# A minibinder for a bacterial ASCH domain-containing protein

The surface this binder covers is a set of β-strands bordered by loops and short stretches of helix, with hydrophobic side chains scattered among polar and charged ones. It belongs to a bacterial ASCH domain-containing protein, and the 63-residue binder meets it with a loop and two helices.

Target sequence: MPELQPLTTSRKPVNPDAPTLWHRRLARLVARKWGVQMEANRNLSEGLLDGRRVAIRCAKSKTPPITVSGPVLERVHVVWGVFLTQTDSAEIYAMSAKDFKRIASFYSPRTGHPLYSARLSRFSRRAELIGTLSEDDILSIEIP

Starting binder: MTDKEIVKAMVKANGLNPPSLEVDEVAPIIVKEFGVSEERAGKVAYAYLVELERREDEALKSQ

Folding the sequences together gives this model.
């Protein structure tokens, strides 16, 4: 009988020696603190919590949006947005993938996947605040 | 086109938005836009996201 594969991409990792991106490092910290079992694939910041698939997206300030592609939104149940604040801490907001798709700005590049983007103001107003990270937490993921 | 030229084109076309997308979300765009292999697109996608992080850091320093 074929064995079910975990939700890892069929693509091989790009470069196993390449440094993990800041956005991924922060997503992994959040996952550890809130118990999300992250996919092993370095190219993904998503995992499982209580039988639900969560995509984790991070922003270094309040200005930029977080963005999720259509294929990811179709496979995940919840989107977590992690936004650094002016006091070098972070706030974590959660909303369903359906709600994220509804509130997000849509962009469909000519040849790419549809993209859905939401700024902090849209995300934080309508999502559940599920927690915070301290300045020390943020410092702990820096690469020397 | 070189990988470096593709990265520059992606930055110009897709702006200064932070790199919240994942490599596996960016790579398909590169395959379709530039007609390169999936493996090459993955490498270029990573390099693009690194460049976006660098630009985000620079912008924050200038505040």
């Amino acid at each position: 009988m074929p064995e079910l594969q975990p939700l890892t991409t069929s693509r091989k990792p790009v470069n196993p020696d390449a440094p993990t991106l800041w956005h991924r490092r922060l997503a992994r910290l959040v996952a550890r603190k809130w118990g999300v079992q992250m996919e092993a694939n370095r190219n993904l910041s998503e995992g499982l919590l209580d039988g639900r698939r969560v995509a984790i997206r991070c922003a270094k300030s309040k200005t930029p949006p977080i963005t999720v592609s259509g294929p990811v939104l179709e496979r995940v149940h919840v989107v977590w947005g992690v936004f650094l604040t002016q006091t070098d801490s972070a706030e974590i907001y959660a909303m369903s993938a359906k709600d994220f798709k509804r509130i997000a700005s849509f962009y469909s590049p000519r040849t790419g996947h549809p993209l859905y983007s939401a700024r902090l103001s849209r995300f934080s107003r309508r999502a559940e605040l599920i927690g915070t990270l301290s300045e020390d937490d943020i410092l702990s993921i820096e690469i020397p | 086109m070189t990988d470096k030229e593709i990265v520059k084109a992606m930055v110009k076309a897709n702006g200064l938005n932070p790199p919240s997308l994942e490599v596996d979300e960016v790579a398909p765009i590169i395959v379709k836009e530039f007609g390169v292999s999936e493996e090459r697109a993955g490498k270029v996608a990573y390099a693009y996201l690194v460049e976006l992080e660098r630009r985000e850091d620079e912008a924050l320093k200038s505040q």

Structures and outcomes alike are computed by prediction, not measured in an assay. Each candidate is made from the current lead, initially the starting binder, and compared with it.

## The loop over the target's strands

The first candidate has phenylalanine in place of Pro18, and its predicted binding surpasses that of the current lead. In the binder's loop, the proline lay against target Pro64 and Pro65. The phenylalanine instead meets target Tyr107 and Leu115, strand residues that plausibly give a large ring more hydrophobic surface to cover. Elsewhere, binder Asp24 gains a salt bridge to target Arg11, and binder Ile29 reaches target Thr111. Phe18 is carried forward.

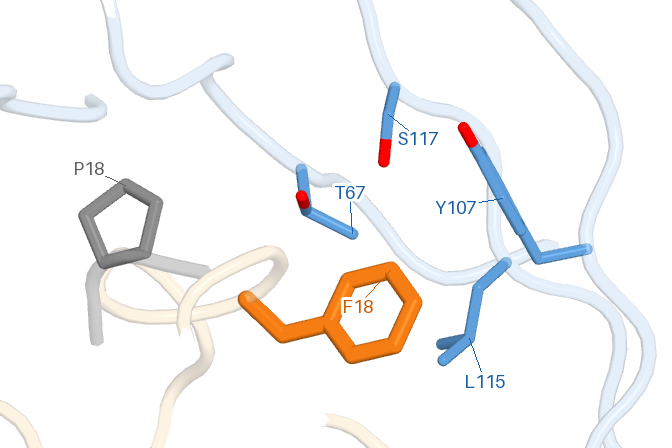
Phenylalanine in place of Pro18 near target Tyr107 and Leu115, with the old binder laid onto the new pose; in close-ups the old side chain is gray, the new one orange and the target's residues blue. Each close-up shows one of several predicted models, with close polar atoms joined by dashes; only those that persist from model to model count as bonds in the text.

Carrying phenylalanine in place of Leu21, the binder is predicted to interact far more weakly than the current lead. This loop leucine rests on target Thr67 and Leu115, whereas the variant cannot be placed with confidence. The site may suit a branched aliphatic side chain better than a broad, rigid ring. The leucine stays.

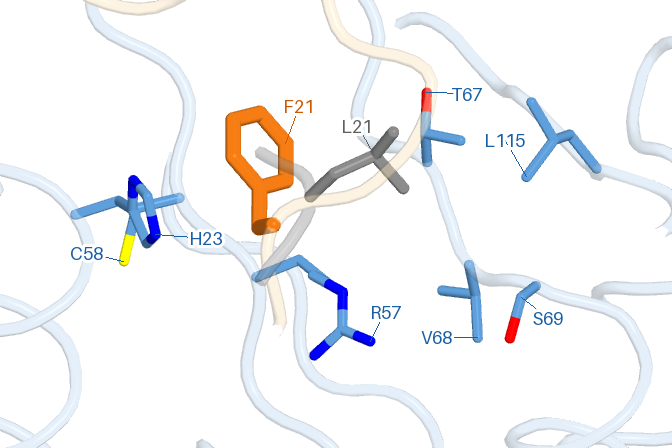
Phenylalanine in place of binder Leu21, with target Thr67, Val68 and Leu115.

## Along helices 2 and 3

A variant with arginine in place of Ile29 and isoleucine in place of Glu53 is set against the current lead, and its predicted binding is inferior. The binder also docks differently. On helix 2, Ile29 touched target Thr111 and His113; the arginine lies against target Leu7 and hydrogen-bonds to the backbone of Pro6. On helix 3, Glu53 touched target Leu21 and Trp22 and hydrogen-bonded to the backbone of Trp22 and His23. Isoleucine contacts target Leu21 and Arg25 but cannot make those bonds. Either mutation could be responsible, and neither is kept.

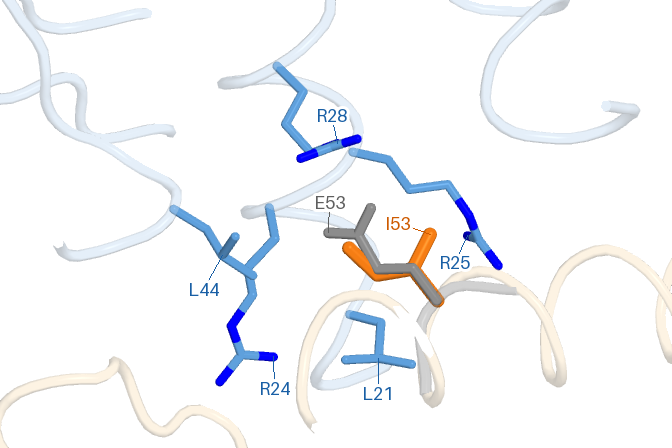
Isoleucine in place of Glu53 near target Leu21 and Arg25, with the old binder laid onto the new pose.

For leucine in place of Asp57, the takeaway is that predicted binding deteriorates. The aspartate, on helix 3, forms a salt bridge with target Lys60, while the leucine finds no lasting partner. Binder Pro28 gains target His113 and binder Ile29 loses target Thr111, but the missing charge pair is the simplest explanation. Asp57 remains.

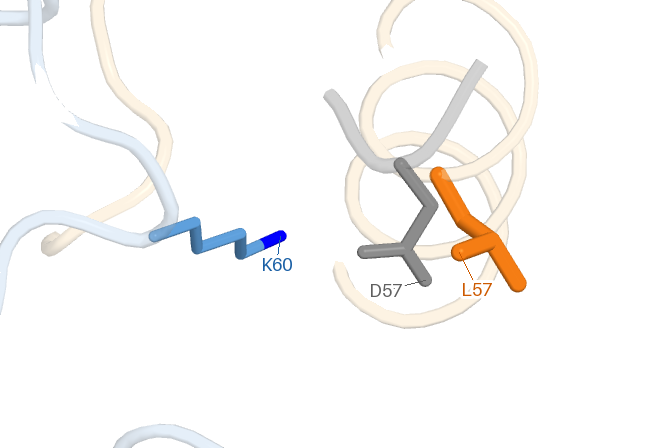
Leucine in place of Asp57, with target Lys60.

With isoleucine in place of Pro28, predicted binding resembles that of the current lead. The proline, on helix 2, only grazes target Arg11 and His113; isoleucine settles against His113. Binder Pro19 also gains target His23, but the Asp24 salt bridge to target Arg11 and the Ile29 contact with target Thr111 disappear. Gains and losses may cancel, and the lead is unchanged.

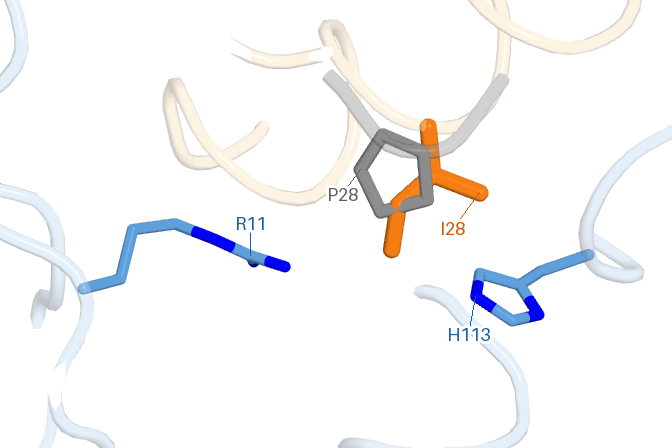
Isoleucine in place of Pro28, with target Arg11 and His113.

## The loop and the helical faces

With alanine in place of Leu21 and tyrosine in place of Leu60, the binder's modelled interaction is weaker than the current lead's. Alanine gives up the leucine's contacts with target Thr67 and Leu115 and merely brushes target His23 and Arg24. Near the end of helix 3, Leu60 touched target Lys60; tyrosine adds target Ser61, Leu84 and a hydrogen bond to Asp88. I suspect these peripheral gains cannot repay the lost hydrophobic contact in the loop, though the pair does not separate the two effects. Both are dropped.

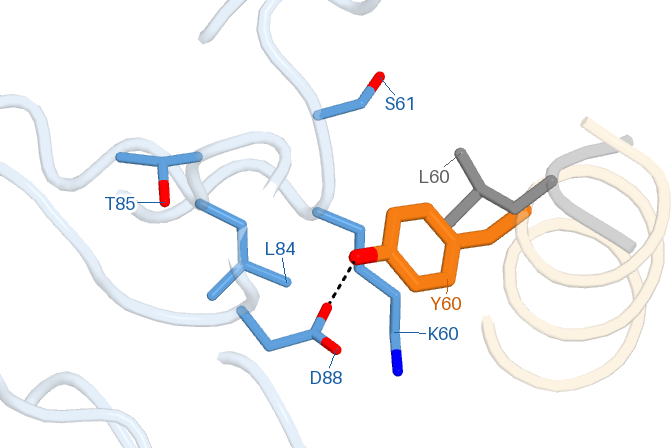
Tyrosine in place of Leu60, with target Lys60, Ser61, Leu84 and Asp88.

Set against the current lead, the candidate with glycine in place of Pro28 and proline in place of Glu53 is far inferior in predicted binding. No reliable pose emerges. Pro28 had little contact to lose, but Glu53 supplied the hydrogen bonds to the backbone of target Trp22 and His23. Glycine can loosen a helix and a mid-helix proline can kink one, so the binder's fold may suffer too. Neither is retained.

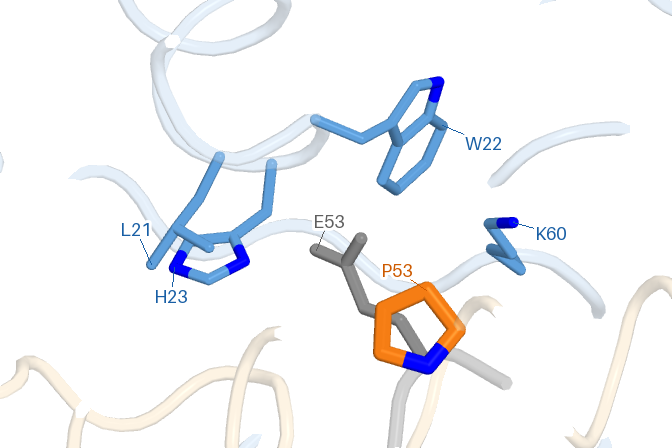
Proline in place of Glu53, with target Leu21, Trp22 and His23.

Next come arginine in place of Asn17 and aspartate in place of Glu22, and the upshot is that predicted binding improves. Both sit in the loop. Asn17 skimmed target Pro65 and Thr67, and the arginine only skims target Tyr107. Asp22 keeps the glutamate's salt bridge to target Arg57, its hydrogen bonds to Ser45 and its contact with Leu44. It adds target Asn43, loses the salt bridge to Arg24 and lies near the like charge of Glu46.

Meanwhile binder Asn14 gains a hydrogen bond to target Tyr107, binder Leu21 reaches target Val68, and binder Ile29 leaves target Thr111. The loop may be seating more snugly, but neither mutation can be credited alone. Both enter the lead.

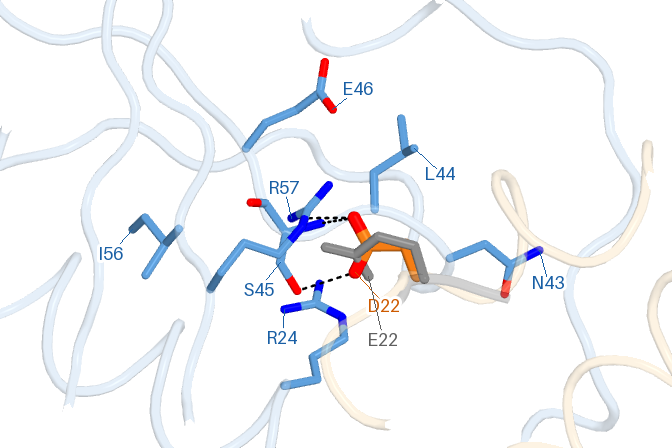
Aspartate in place of Glu22, with target Arg24, Asn43, Ser45, Glu46 and Arg57.

## Helix 3 and the early turns of helix 2

Predicted binding by the variant with aspartate in place of Glu39 and lysine in place of Leu49 trails far behind the current lead's. Its position on the target is uncertain. Both residues belong to helix 3, where Glu39 has no consistent partner and Leu49 leans on target Leu21. A charge pushed into that hydrophobic contact is the likelier culprit, though it is not tested alone. The pair is discarded.

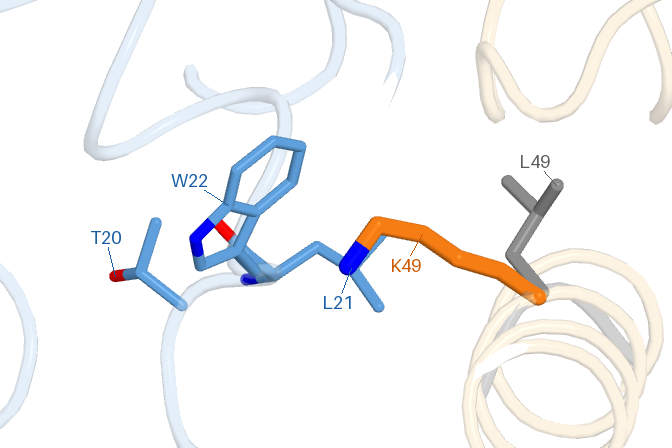
Lysine in place of Leu49 near target Leu21 and Trp22, with the variant laid onto the earlier design's pose.

Carrying arginine in place of Ala59, the binder forms a predicted interaction that roughly matches the current lead's. Late in helix 3, the alanine makes no regular contact, while arginine reaches far enough to hydrogen-bond to target Ser61. The bond from binder Asn14 to target Tyr107 is lost. An exposed hydrogen bond at the rim probably adds little, and Ala59 stays.

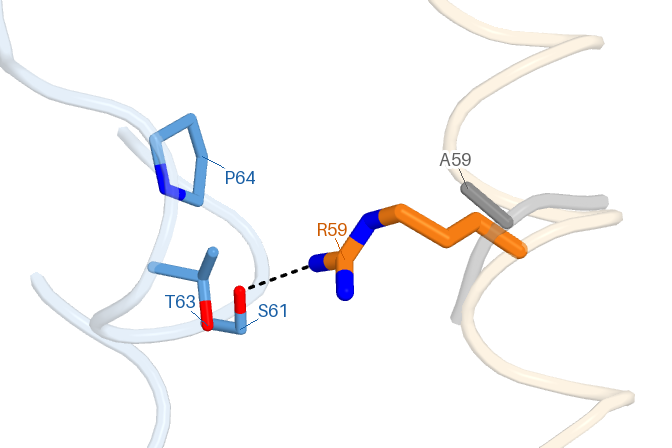
Arginine in place of Ala59, with target Ser61, Thr63 and Pro64.

The candidate with asparagine in place of Ala27 and alanine in place of Ile29 is compared with the current lead, and its computed binding is far inferior. It yields no trustworthy pose. On helix 2, Ala27 had only a glancing contact with target Arg11, and Ile29 lay against target His113. Those modest contacts hardly explain so large a drop; lost hydrophobic bulk or asparagine's poorer fit to a helix may contribute. Neither mutation is adopted.

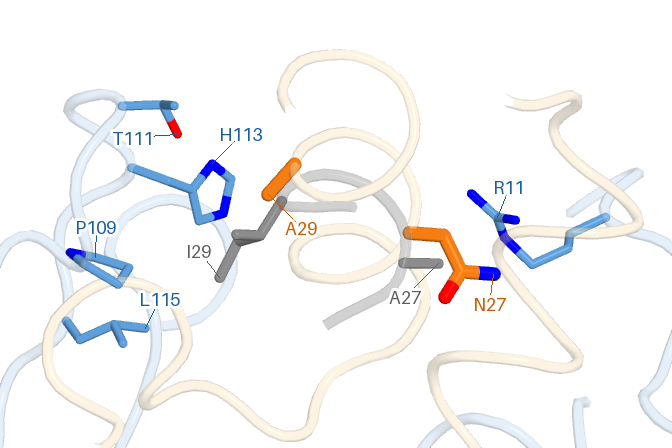
Asparagine in place of Ala27 and alanine in place of Ile29 near target Arg11, Thr111 and His113, with the variant laid onto the earlier design's pose.

With lysine in place of Glu25 and glutamine in place of Gly42, the takeaway is that predicted binding deteriorates sharply. The complex is no longer modelled with confidence. Glu25, on helix 2, pairs with target Arg57, hydrogen-bonds to both the side chain and backbone of target Ser69, and touches Val72. Lysine would presumably break that network and face a like charge. Gly42, on helix 3, only brushes target Arg11 and Val14, but glutamine could crowd that space. The lead stands.

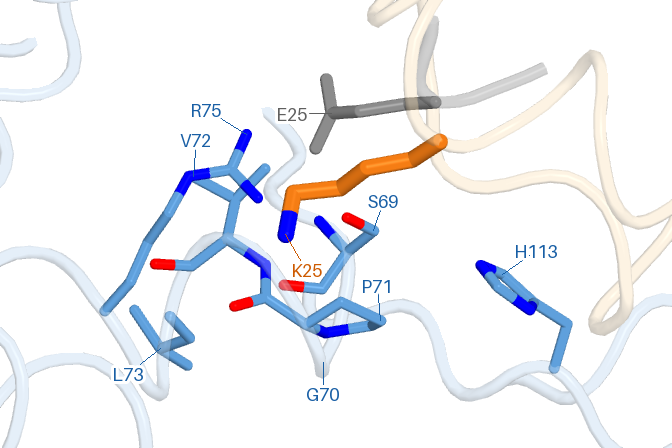
Lysine in place of Glu25 near target Ser69 and Val72, with the variant laid onto the earlier design's pose.

With glutamate in place of Asp24, modelled binding trails that of the current lead. Early in helix 2, either acid makes a salt bridge to target Arg11, a hydrogen bond to Asn41 and a backbone-to-backbone bond with Asn43. The glutamate adds contact with target Asn41 and Leu44, and binder Asp22 picks up target Arg24. However, it loses the aspartate's side-chain hydrogen bond to target Asn43 and its close fit against Arg11. One extra methylene seems to spoil the geometry, so Asp24 is kept.

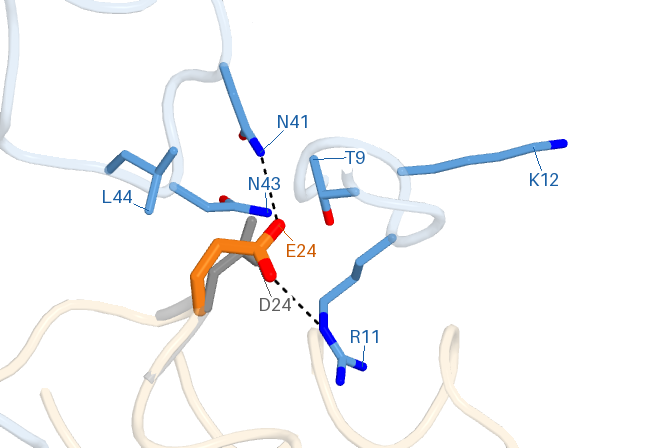
Glutamate in place of Asp24, with target Arg11, Asn41, Asn43 and Leu44.

Bearing tyrosine in place of Leu49, the binder is expected to interact far more weakly than the current lead. Tyrosine still touches target Leu21, as the leucine did. Further away, binder Asn14 loses its hydrogen bond to target Tyr107, and binder Asp24 its backbone bond to target Asn43. The larger ring may shift the whole binder, although these contacts account only partly for the drop. Leu49 remains.

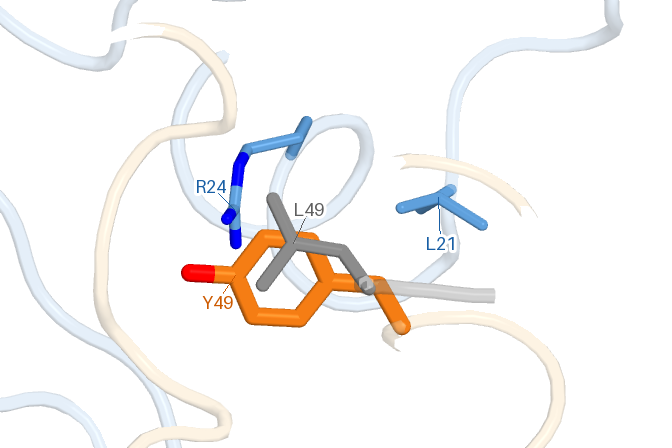
Tyrosine in place of Leu49, with target Leu21 and Arg24.

## The loop and the contacts around target Leu21

Set beside the current lead, a variant with glutamate in place of Pro19 and tryptophan in place of Leu21 is far inferior in predicted binding. Loop position 19 stays marginal, brushing target His23 and now Pro64 and Pro65. Tryptophan keeps target Thr67 and Leu115 but trades Val68 for Ser69. Its neighbors lose contacts: binder Asn14 and Phe18 with target Tyr107, and binder Ser20 with target Arg57. As with phenylalanine, an oversized ring may be displacing the loop, though the glutamate could share the blame. Both are rejected.

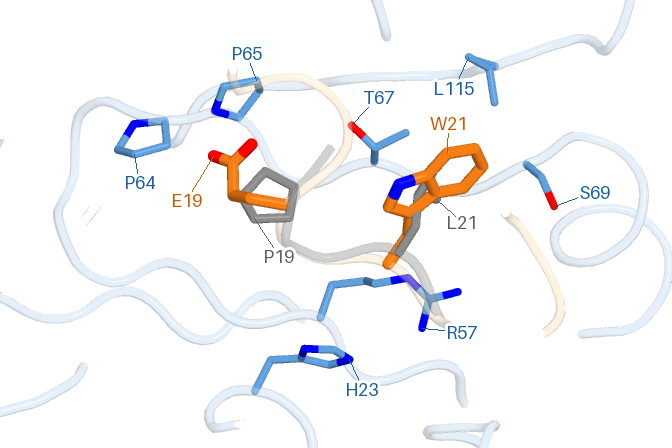
Tryptophan in place of binder Leu21 and glutamate in place of Pro19, with target His23, Pro64, Thr67, Ser69 and Leu115.

For arginine in place of Leu21 together with serine in place of Asp24, the verdict is that predicted binding falls steeply. No dependable pose is found. Arginine brings a charge to where leucine covered target Thr67, Val68 and Leu115. Serine cannot replace the aspartate's salt bridge to target Arg11 and may miss its bonds to Asn41 and Asn43. Either could suffice, and neither goes forward.

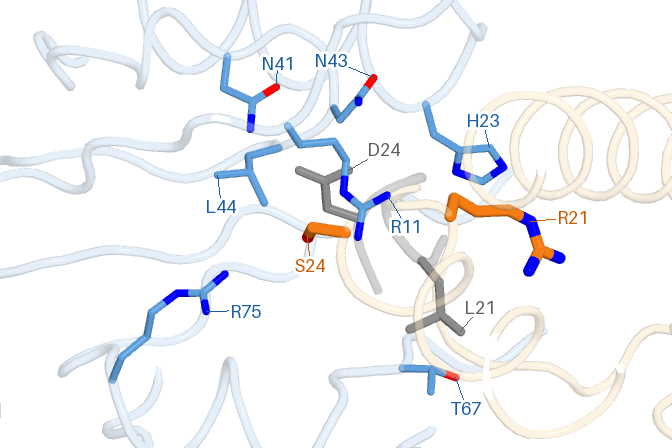
Arginine in place of binder Leu21 and serine in place of Asp24 near target Arg11, Asn43 and Thr67, with the variant laid onto the earlier design's pose.

Computed binding by the candidate with tyrosine in place of Glu25 and isoleucine in place of Leu49 lags far behind the current lead's. Its docking is unresolved. Tyrosine, like lysine before it, lacks the carboxylate that engages target Arg57 and Ser69. Isoleucine remains hydrophobic, but its β-branched shape may sit less well against target Leu21. The effects cannot be separated, and the lead is unchanged.

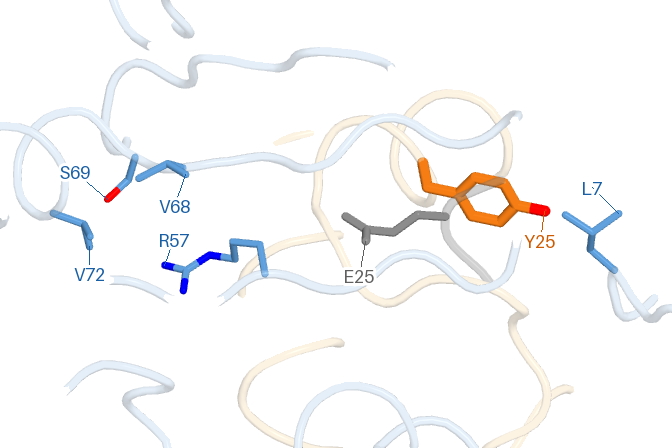
Tyrosine in place of Glu25, with target Arg57, Ser69 and Val72.

Carrying serine in place of Pro19 and leucine in place of Val50, the binder forms a predicted interaction stronger than the current lead's. In the loop, serine exchanges a faint contact with target His23 for an equally faint one with Pro64. On helix 3, valine scarcely reached target Leu21, whereas the longer leucine rests against it. Binder Glu56 also gains contact with target Pro64 and hydrogen bonds to the side chain and backbone of Ser61. Fuller hydrophobic packing is an attractive explanation, but a more flexible loop could also help. Both mutations are kept.

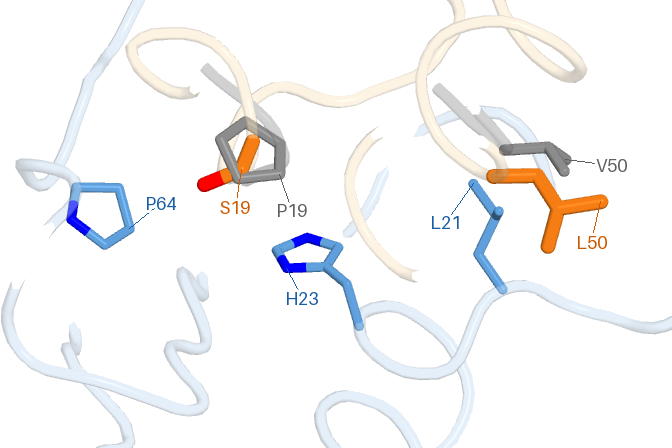
Leucine in place of Val50 and serine in place of Pro19, with target Leu21, His23 and Pro64.

## The whole interface

That candidate is the best of the run, carrying Arg17, Phe18, Ser19, Asp22 and Leu50. Its interface is modelled with confidence, and its predicted binding is far better than the starting binder's. In this model, binder Arg17 also hydrogen-bonds to target Tyr107 and, through its backbone, to Thr67.

Final binder: MTDKEIVKAMVKANGLRFSSLDVDEVAPIIVKEFGVSEERAGKVAYAYLLELERREDEALKSQ

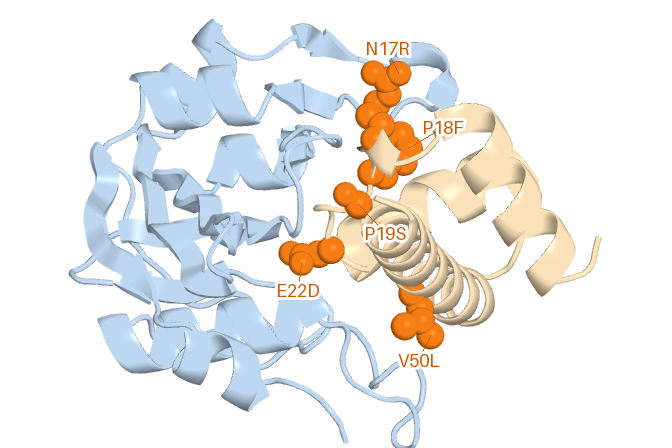
The final complex, with the target pale blue, the binder pale orange and the side chains that differ from the start as orange spheres.

The predictions favor two closely fitted hydrophobic patches. In the loop, binder Phe18 covers target Tyr107 and Leu115, the only gain traced to a single mutation, and binder Leu21 covers target Thr67, Val68 and Leu115. On helix 3, binder Tyr46, Leu49 and Leu50 gather around target Leu21. Every candidate that replaces binder Leu21 or Leu49 fares worse, and aromatic rings are costly at both even on their own.

Around these patches, the predictions favor acidic side chains of the right reach: binder Asp22 and Glu25 at target Arg57, Asp24 at target Arg11 and Asn43, Asp57 at target Lys60, and Glu53 at the backbone of target Trp22 and His23. The evidence is cleanest for Asp24 and Asp57, which are mutated alone. Ile29 also seems worth keeping, while Ile28 and Arg59 add contacts without a predicted gain. The changes to avoid are removing or reversing those negative charges, lengthening Asp24, putting bulk or charge at binder positions 21 and 49, and probably introducing helix-breaking residues along the binding face.